Q: A phenylalanine on a loop marks the site on this target, a VOC domain-containing protein. The binder is a helical minibinder of 77 residues.

Target: MFGKTKAFSSFSVNDLQQAKNFYQQTLGIEVESGEKEPVITLKIAGMPSVLIYEKPNHTPATFTVLNFPVSNVEEAVDQLTAKGIKFQQYEGELKTDKKGIFRGGGPVIAWFTDPAGNILSVMEQA

Starting binder: GKKERLSEKEIAKLFKGMPEKDRRDMVKLFAALQKKGVLTAEEAEKKMKKMYKLFEQDYEKYMDAYDDLIFAIYMAQ

In silico complex, binder last:
């Protein structure tokens, strides 16, 4: 029934201008926004729009909200680190290398956050 | 003529008892609701009074109503 709807995804942030700067400038994503509006829309090729809205009681999700397939994770990590992104560092079962890259099974992947603490990833698509 | 929109100053005045950050959130929200044609000035004033009451009495319901209004703004685009 719902598979033919124009469903969209959404998540909150605590500071919309900071989020707009991050997604548009740091990640290079096209952002649609209106002046002084409490919402922005990410325009990502091949998917419906992603709504980001400012929420006074924002608490970041504990799971990844957006996953970005890339051809080379190490190259993407290096480029994003040069822009000031700090990649998550894990130990144990998800042990990452010094750049934050996990190569321990499944896709090669690295995690980071937006300024609101929402978790994002870059991963190599097979 | 009929009043088409409440100004940001008029909106802020209705929320003057709120902390400054919460007041700015409400100004931004209700300005957008009117700009998108979701609410007339009269409807906005009624909703603002309800939002203020919820803010004082039940913050969880206040935030539920906030989410509803955000999605109304988005769906009006």
């Amino acid at each position: 029934m719902f598979g033919k709807t124009k469903a969209f995804s959404s998540f909150s942030v605590n500071d919309l201008q900071q989020a707009k700067n991050f997604y548009q400038q740091t990640l290079g994503i096209e952002v649609e926004s209106g002046e002084k509006e409490p919402v922005i829309t990410l325009k990502i090729a091949g998917m419906p729009s992603v709504l980001i809205y400012e929420k006074p009681n924002h608490t970041p999700a504990t799971f990844t909200v957006l996953n970005f397939p890339v051809s080379n994770v190490e190259e993407a990590v290096d480029q994003l680190t040069a822009k000031g992104i700090k990649f998550q560092q894990y130990e144990g079962e998800l042990k990452t290398d010094k750049k934050g890259i996990f190569r321990g099974g499944g896709p090669v992947i690295a995690w980071f956050t937006d300024p609101a603490g929402n978790i994002l990833s870059v991963m190599e698509q097979a | 003529g009929k009043k088409e929109r409440l100004s940001e100053k008029e909106i802020a005045k209705l929320f003057k008892g709120m902390p400054e950050k919460d007041r700015r959130d409400m100004v931004k929200l209700f300005a957008a609701l009117q700009k998108k044609g979701v609410l007339t000035a009269e409807e906005a004033e009624k909703k603002m009074k309800k939002m203020y009451k919820l803010f004082e009495q039940d913050y969880e319901k206040y935030m539920d109503a906030y989410d509803d209004l955000i999605f109304a703004i988005y769906m009006a685009q």

How do they meet?

A: Binder helix 4 lies against that phenylalanine, F8, and the target's L51, Y53 and P56, while helix 2 reaches target E37, P38 and E54. Every structure here, and every gain, loss or lack of change, is a computational estimate rather than a measurement.

Q: The first step is K28V/F71R. Binder K28 touches target P38 and pairs with E54, while binder F71 rests on target F8 and L51. What happens?

A: The modelled interface deteriorates, so the start remains the running best. No reliable pose emerges. Losing a salt bridge or putting charge on a greasy patch could each be responsible.

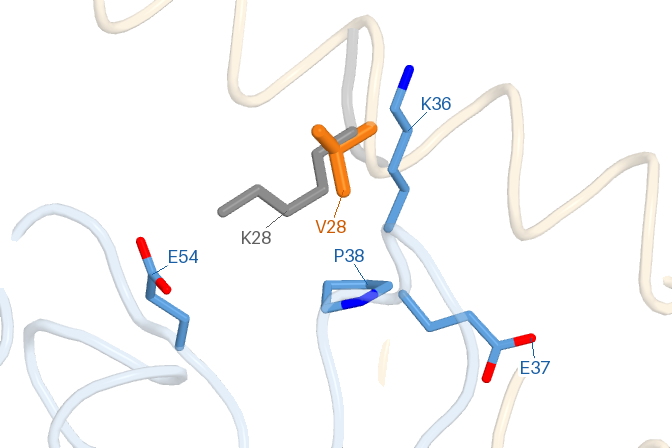
K28V near target E37, P38 and E54, with the old side chain gray, the new one orange and target residues blue. The close-ups each come from a single predicted structure, whose polar contacts are dashed; a bond that most other predictions lack is treated as absent in the text.

Q: What about D64A, at a helix 4 position with no lasting target contact?

A: It performs about the same in silico and is not kept. Alanine makes no steady contact either, though binder Y66 now touches target Y53.

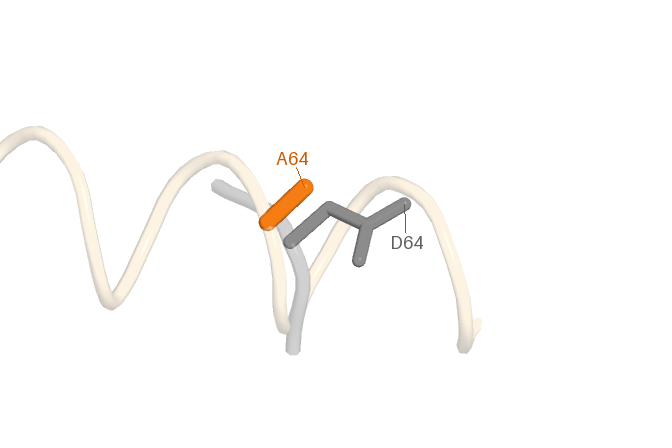
D64A, with no target residue close enough to draw.

Q: K28W/A32N/F71V revisits K28 and F71 and adds binder A32, which grazes target E37 and P38. How does it fare?

A: It is expected to be a much weaker binder, and its placement is uncertain. Larger side chains may crowd the target loop, and valine may cover too little of the hydrophobic patch.

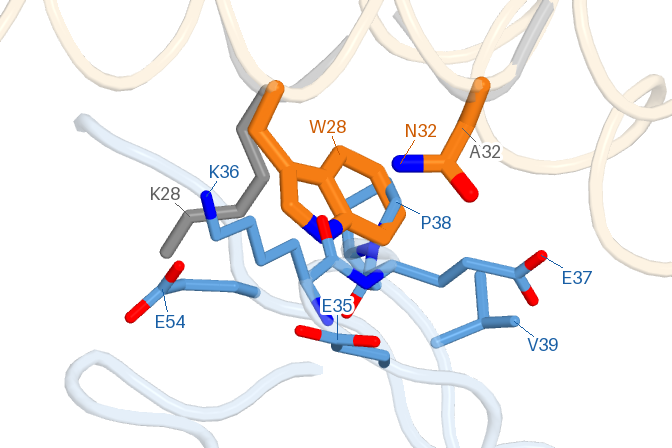
K28W/A32N laid onto the earlier pose, near target E37, P38 and E54.

Q: And A32R alone, beside that same loop?

A: It underperforms in silico, with no dependable pose. Arginine may be too bulky here, despite the negative charge of target E37 nearby.

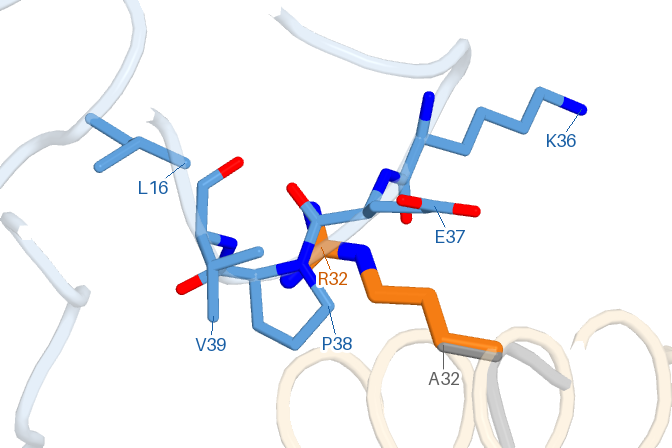
A32R laid onto the earlier pose, near target K36, E37 and P38.

Q: Binder D25, on helix 2, touches target P56 and sits close to E54. What does D25L do?

A: The modelled interface improves, making this the running best. Leucine rests against target E54 and P56, probably replacing repulsion between two acids with nonpolar packing. Binder Y59 and Y66 pick up target N57 and Y53 respectively, while binder M75 leaves target F8.

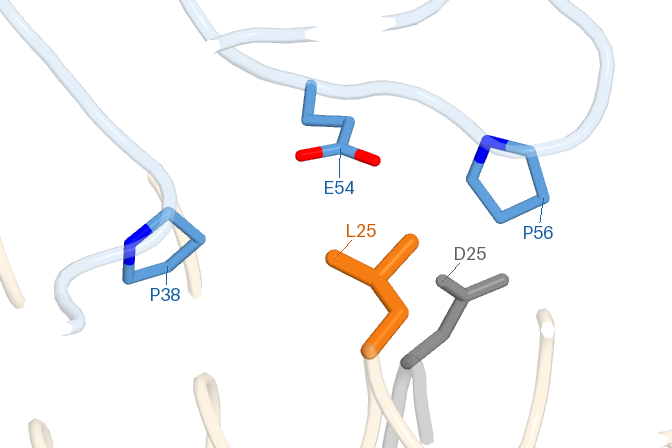
D25L beside target P38, E54 and P56.

Q: L25Y/L29Q/M63Q replaces that leucine, along with binder L29, which skims target P38, and binder M63, which lies along target K55, P56 and N57. The result?

A: A weaker binder is expected, and no pose is trustworthy. Tyrosine may be too large, or the glutamines too polar, but their effects cannot be separated.

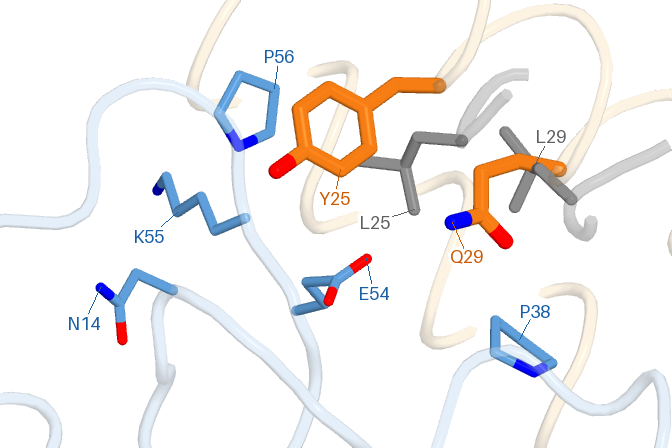
L25Y/L29Q near target P38, E54 and P56.

Q: Binder Y66 spans target Y53 through P56 and hydrogen-bonds to the E54 backbone. What comes of Y66L?

A: The swap underperforms in silico, leaving the binding geometry unclear. Leucine lacks both the broad ring and the hydroxyl, so it probably cannot replace those contacts.

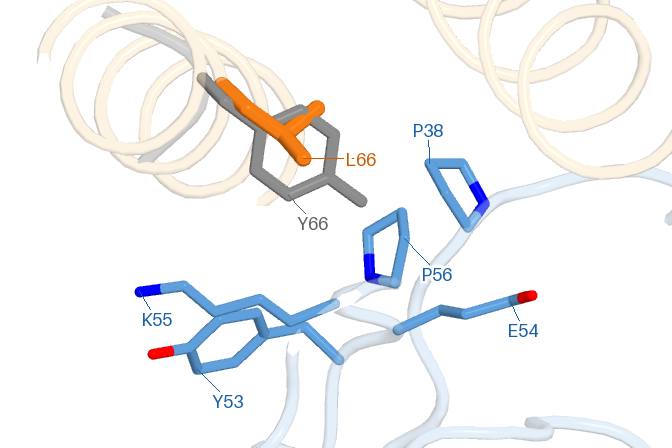
Y66L beside target Y53, E54, K55 and P56.

Q: K35R/Y62L changes positions on helices 2 and 4, neither in steady contact with the target. Does it matter?

A: The modelled interface improves greatly, and this becomes the running best. Binder R35 pairs with target E37 and hydrogen-bonds to the target's K36 backbone, while binder L62 makes no lasting contact. Binder R24 takes over target E54 from binder K28, which turns to the target's E37 backbone. Binder A32 settles on target P38, and binder F71 leaves target F8. Arginine's ability to donate several hydrogen bonds plausibly helps, but neither swap is tested alone.

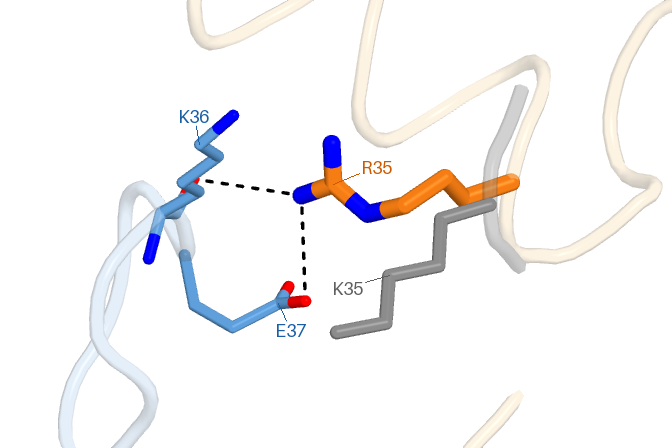
K35R beside target K36 and E37.

Q: Binder I70 sits on target P38, V39 and Y53, and binder Y74 on target F8 and L51. How about I70R/Y74L?

A: It underperforms badly in silico and cannot be placed reliably. Burying a charge among hydrophobic residues is a likely cost, and losing the aromatic ring may add to it.

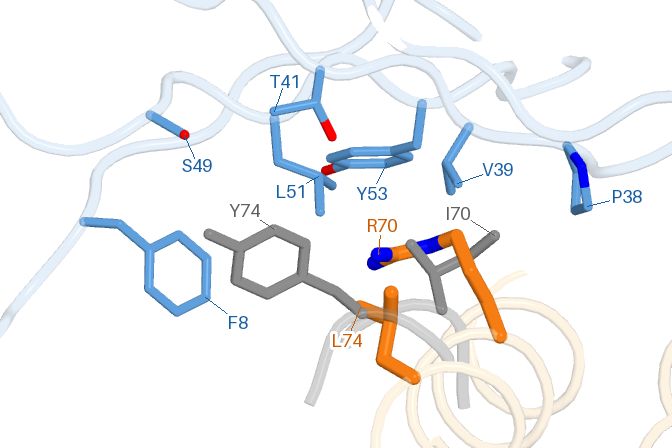
I70R/Y74L near target F8, P38, V39, L51 and Y53.

Q: Binder E8, on helix 1, forms a salt bridge with target K36. What if E8D shortens it?

A: Predicted binding holds level, and the swap is not kept. The bridge disappears while binder D22 meets target P56, suggesting that this bridge contributes little.

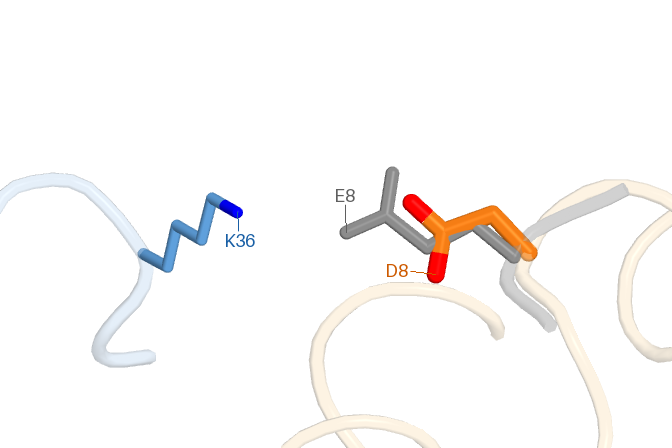
E8D beside target K36.

Q: In the running best, binder D22 only brushes target P56. What does D22E bring?

A: There is no appreciable change in silico, so D22 stays. The longer glutamate rests on that proline, apparently to little benefit.

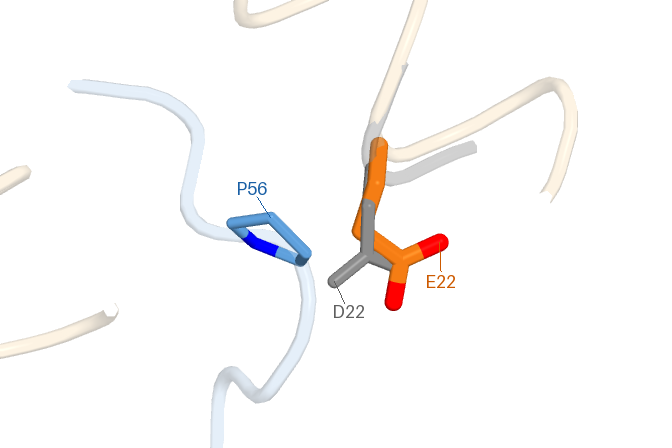
D22E beside target P56.

Q: E8L/L25R/F71Q alters the bridge to target K36, the leucine on target E54 through P56, and the ring now on target L51 and Y53. What follows?

A: A far weaker binder is expected, without a credible pose. Since the E8 bridge seems dispensable, the polar replacements at the packing positions are the likelier causes.

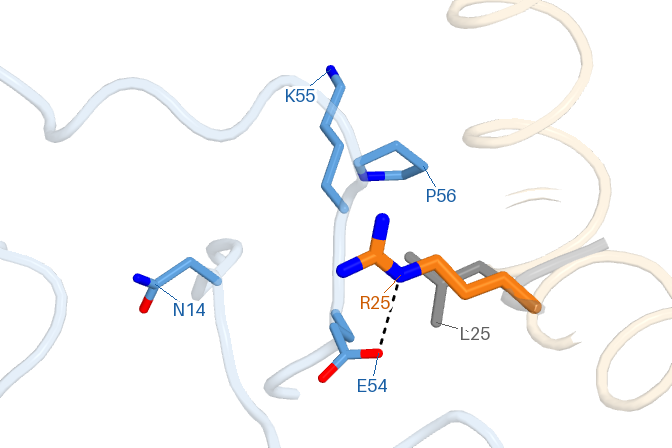
L25R near target N14, E54, K55 and P56.

Q: Binder R24 pairs with target E54, binder M63 covers target K55 through N57, and binder D67 bonds with target Y53 and K55. What about R24K/M63E/D67M?

A: The modelled interface deteriorates sharply. Binder K24 loses steady contact, E63 pairs with target K55, and binder M67 touches target Y53 without the old polar bonds. Binder K28 returns to target E54, and nearby packing shifts. The new charge pairs apparently cannot repay the losses, though no single swap can be blamed.

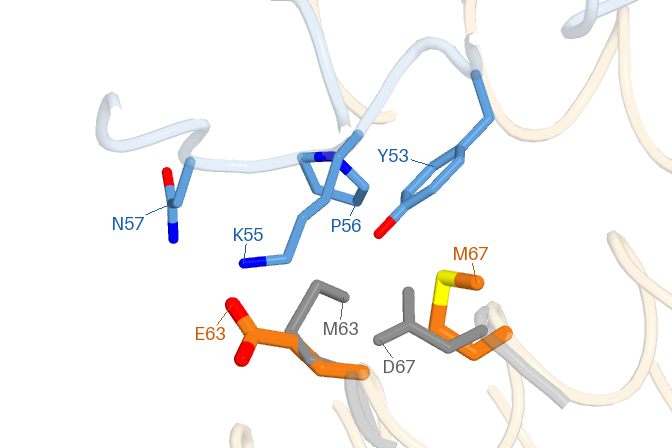
M63E/D67M beside target Y53, K55, P56 and N57.

Q: Next is K28A/I73L/Y74F. Binder K28 contacts target P38 and the E37 backbone, binder I73 just skims both residues, and binder Y74 covers target F8 and L51. How does it do?

A: It outperforms the running best in silico and replaces it. Binder A28 still touches target P38, binder L73 reaches target V39, and binder F74 keeps the ring's contacts. Binder K21 bonds to the target's N14 backbone, and binder D22 meets target P56. Binder R35 trades its earlier bonds for the target's E35 backbone, and binder A32 leaves target P38. A better nonpolar fit may explain the gain, but the credit belongs to the set.

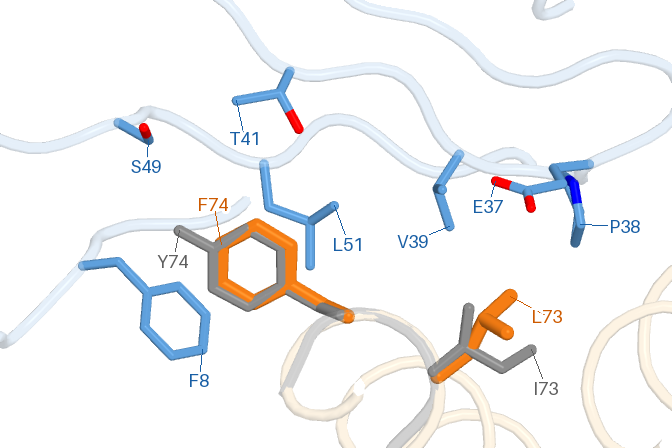
I73L/Y74F near target F8, P38, V39 and L51.

Q: E45K reverses a charge on helix 3, which has no steady target contact there. Any effect?

A: The modelled interface is essentially unchanged, and the swap is dropped. Lysine finds no partner either, which probably explains it.

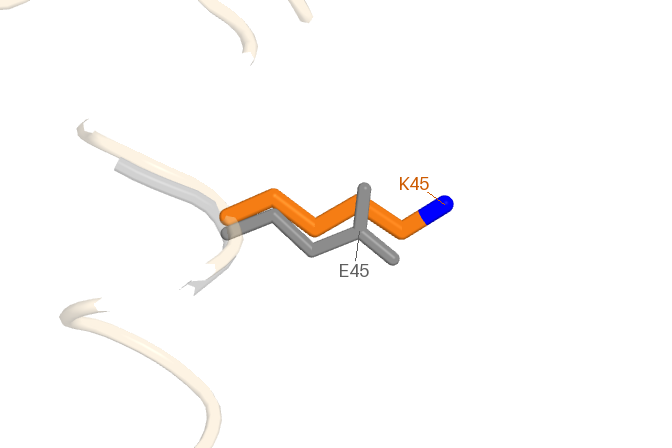
E45K, with no target residue near enough to show.

Q: The binder's own K36 forms a salt bridge with target E37. And with K36N?

A: Expected binding is similar, so lysine stays. Asparagine hydrogen-bonds to the same glutamate, which may compensate for the bridge.

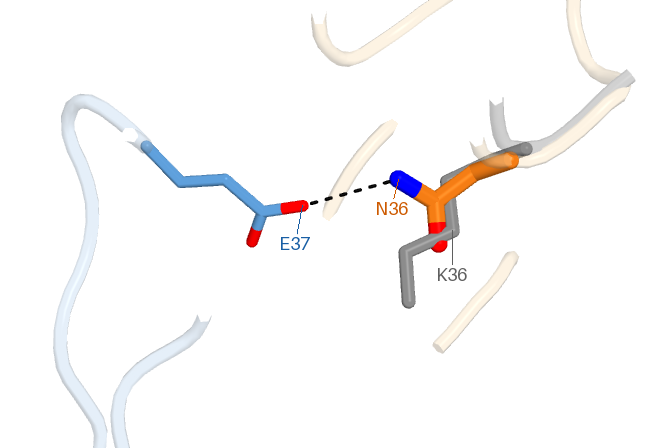
Binder K36N beside target E37.

Q: Binder D22 now rests on target P56. What does D22N do?

A: It is expected to be a weaker binder. Asparagine keeps that contact, but binder K21 loses its own with the proline. Since glutamate is tolerated in an earlier design, negative charge may help position K21, though the contacts do not establish this.

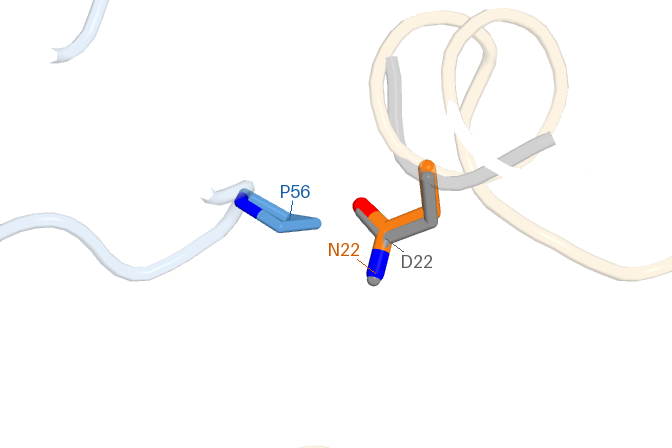
D22N beside target P56.

Q: Which design is best overall?

A: The one carrying D25L/K28A/K35R/Y62L/I73L/Y74F. It is expected to be a much stronger binder than the start, and its interface is confidently predicted.

Final binder: GKKERLSEKEIAKLFKGMPEKDRRLMVALFAALQRKGVLTAEEAEKKMKKMYKLFEQDYEKLMDAYDDLIFALFMAQ

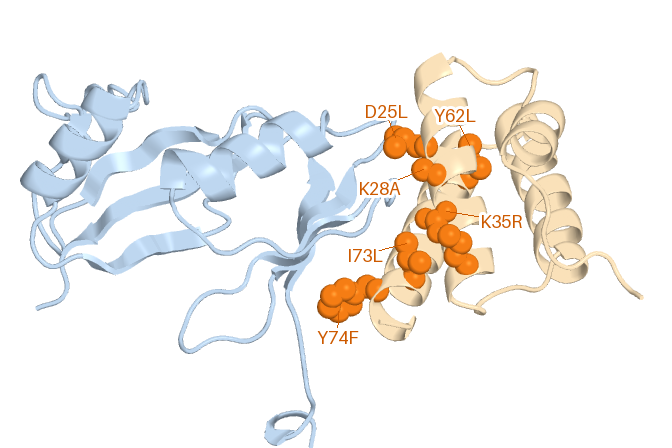
The final complex, with the target pale blue, the binder pale orange and side chains that differ from the start as orange spheres.

Q: What does this target want from a binder?

A: The predictions favor a hydrophobic face on helix 4, with binder I70, F71, L73, F74 and M75 covering target F8, P38, V39, L51 and Y53. Along target Y53 through N57, they favor the binder's nonpolar L25 and M63 and the ring and hydroxyl of Y66. Around these sit polar partners: binder R24 for target E54, binder D67 for target Y53 and K55, and binder R35 and K36 for the target's E35 to E37 loop. An acid suits binder position 22, and small residues suit 28 and 32.

They disfavor an acid at binder position 25, bulk at 32 and leucine at 66. Polar or charged residues at 63, 70 and 71 also look costly, though that evidence comes only from combined swaps.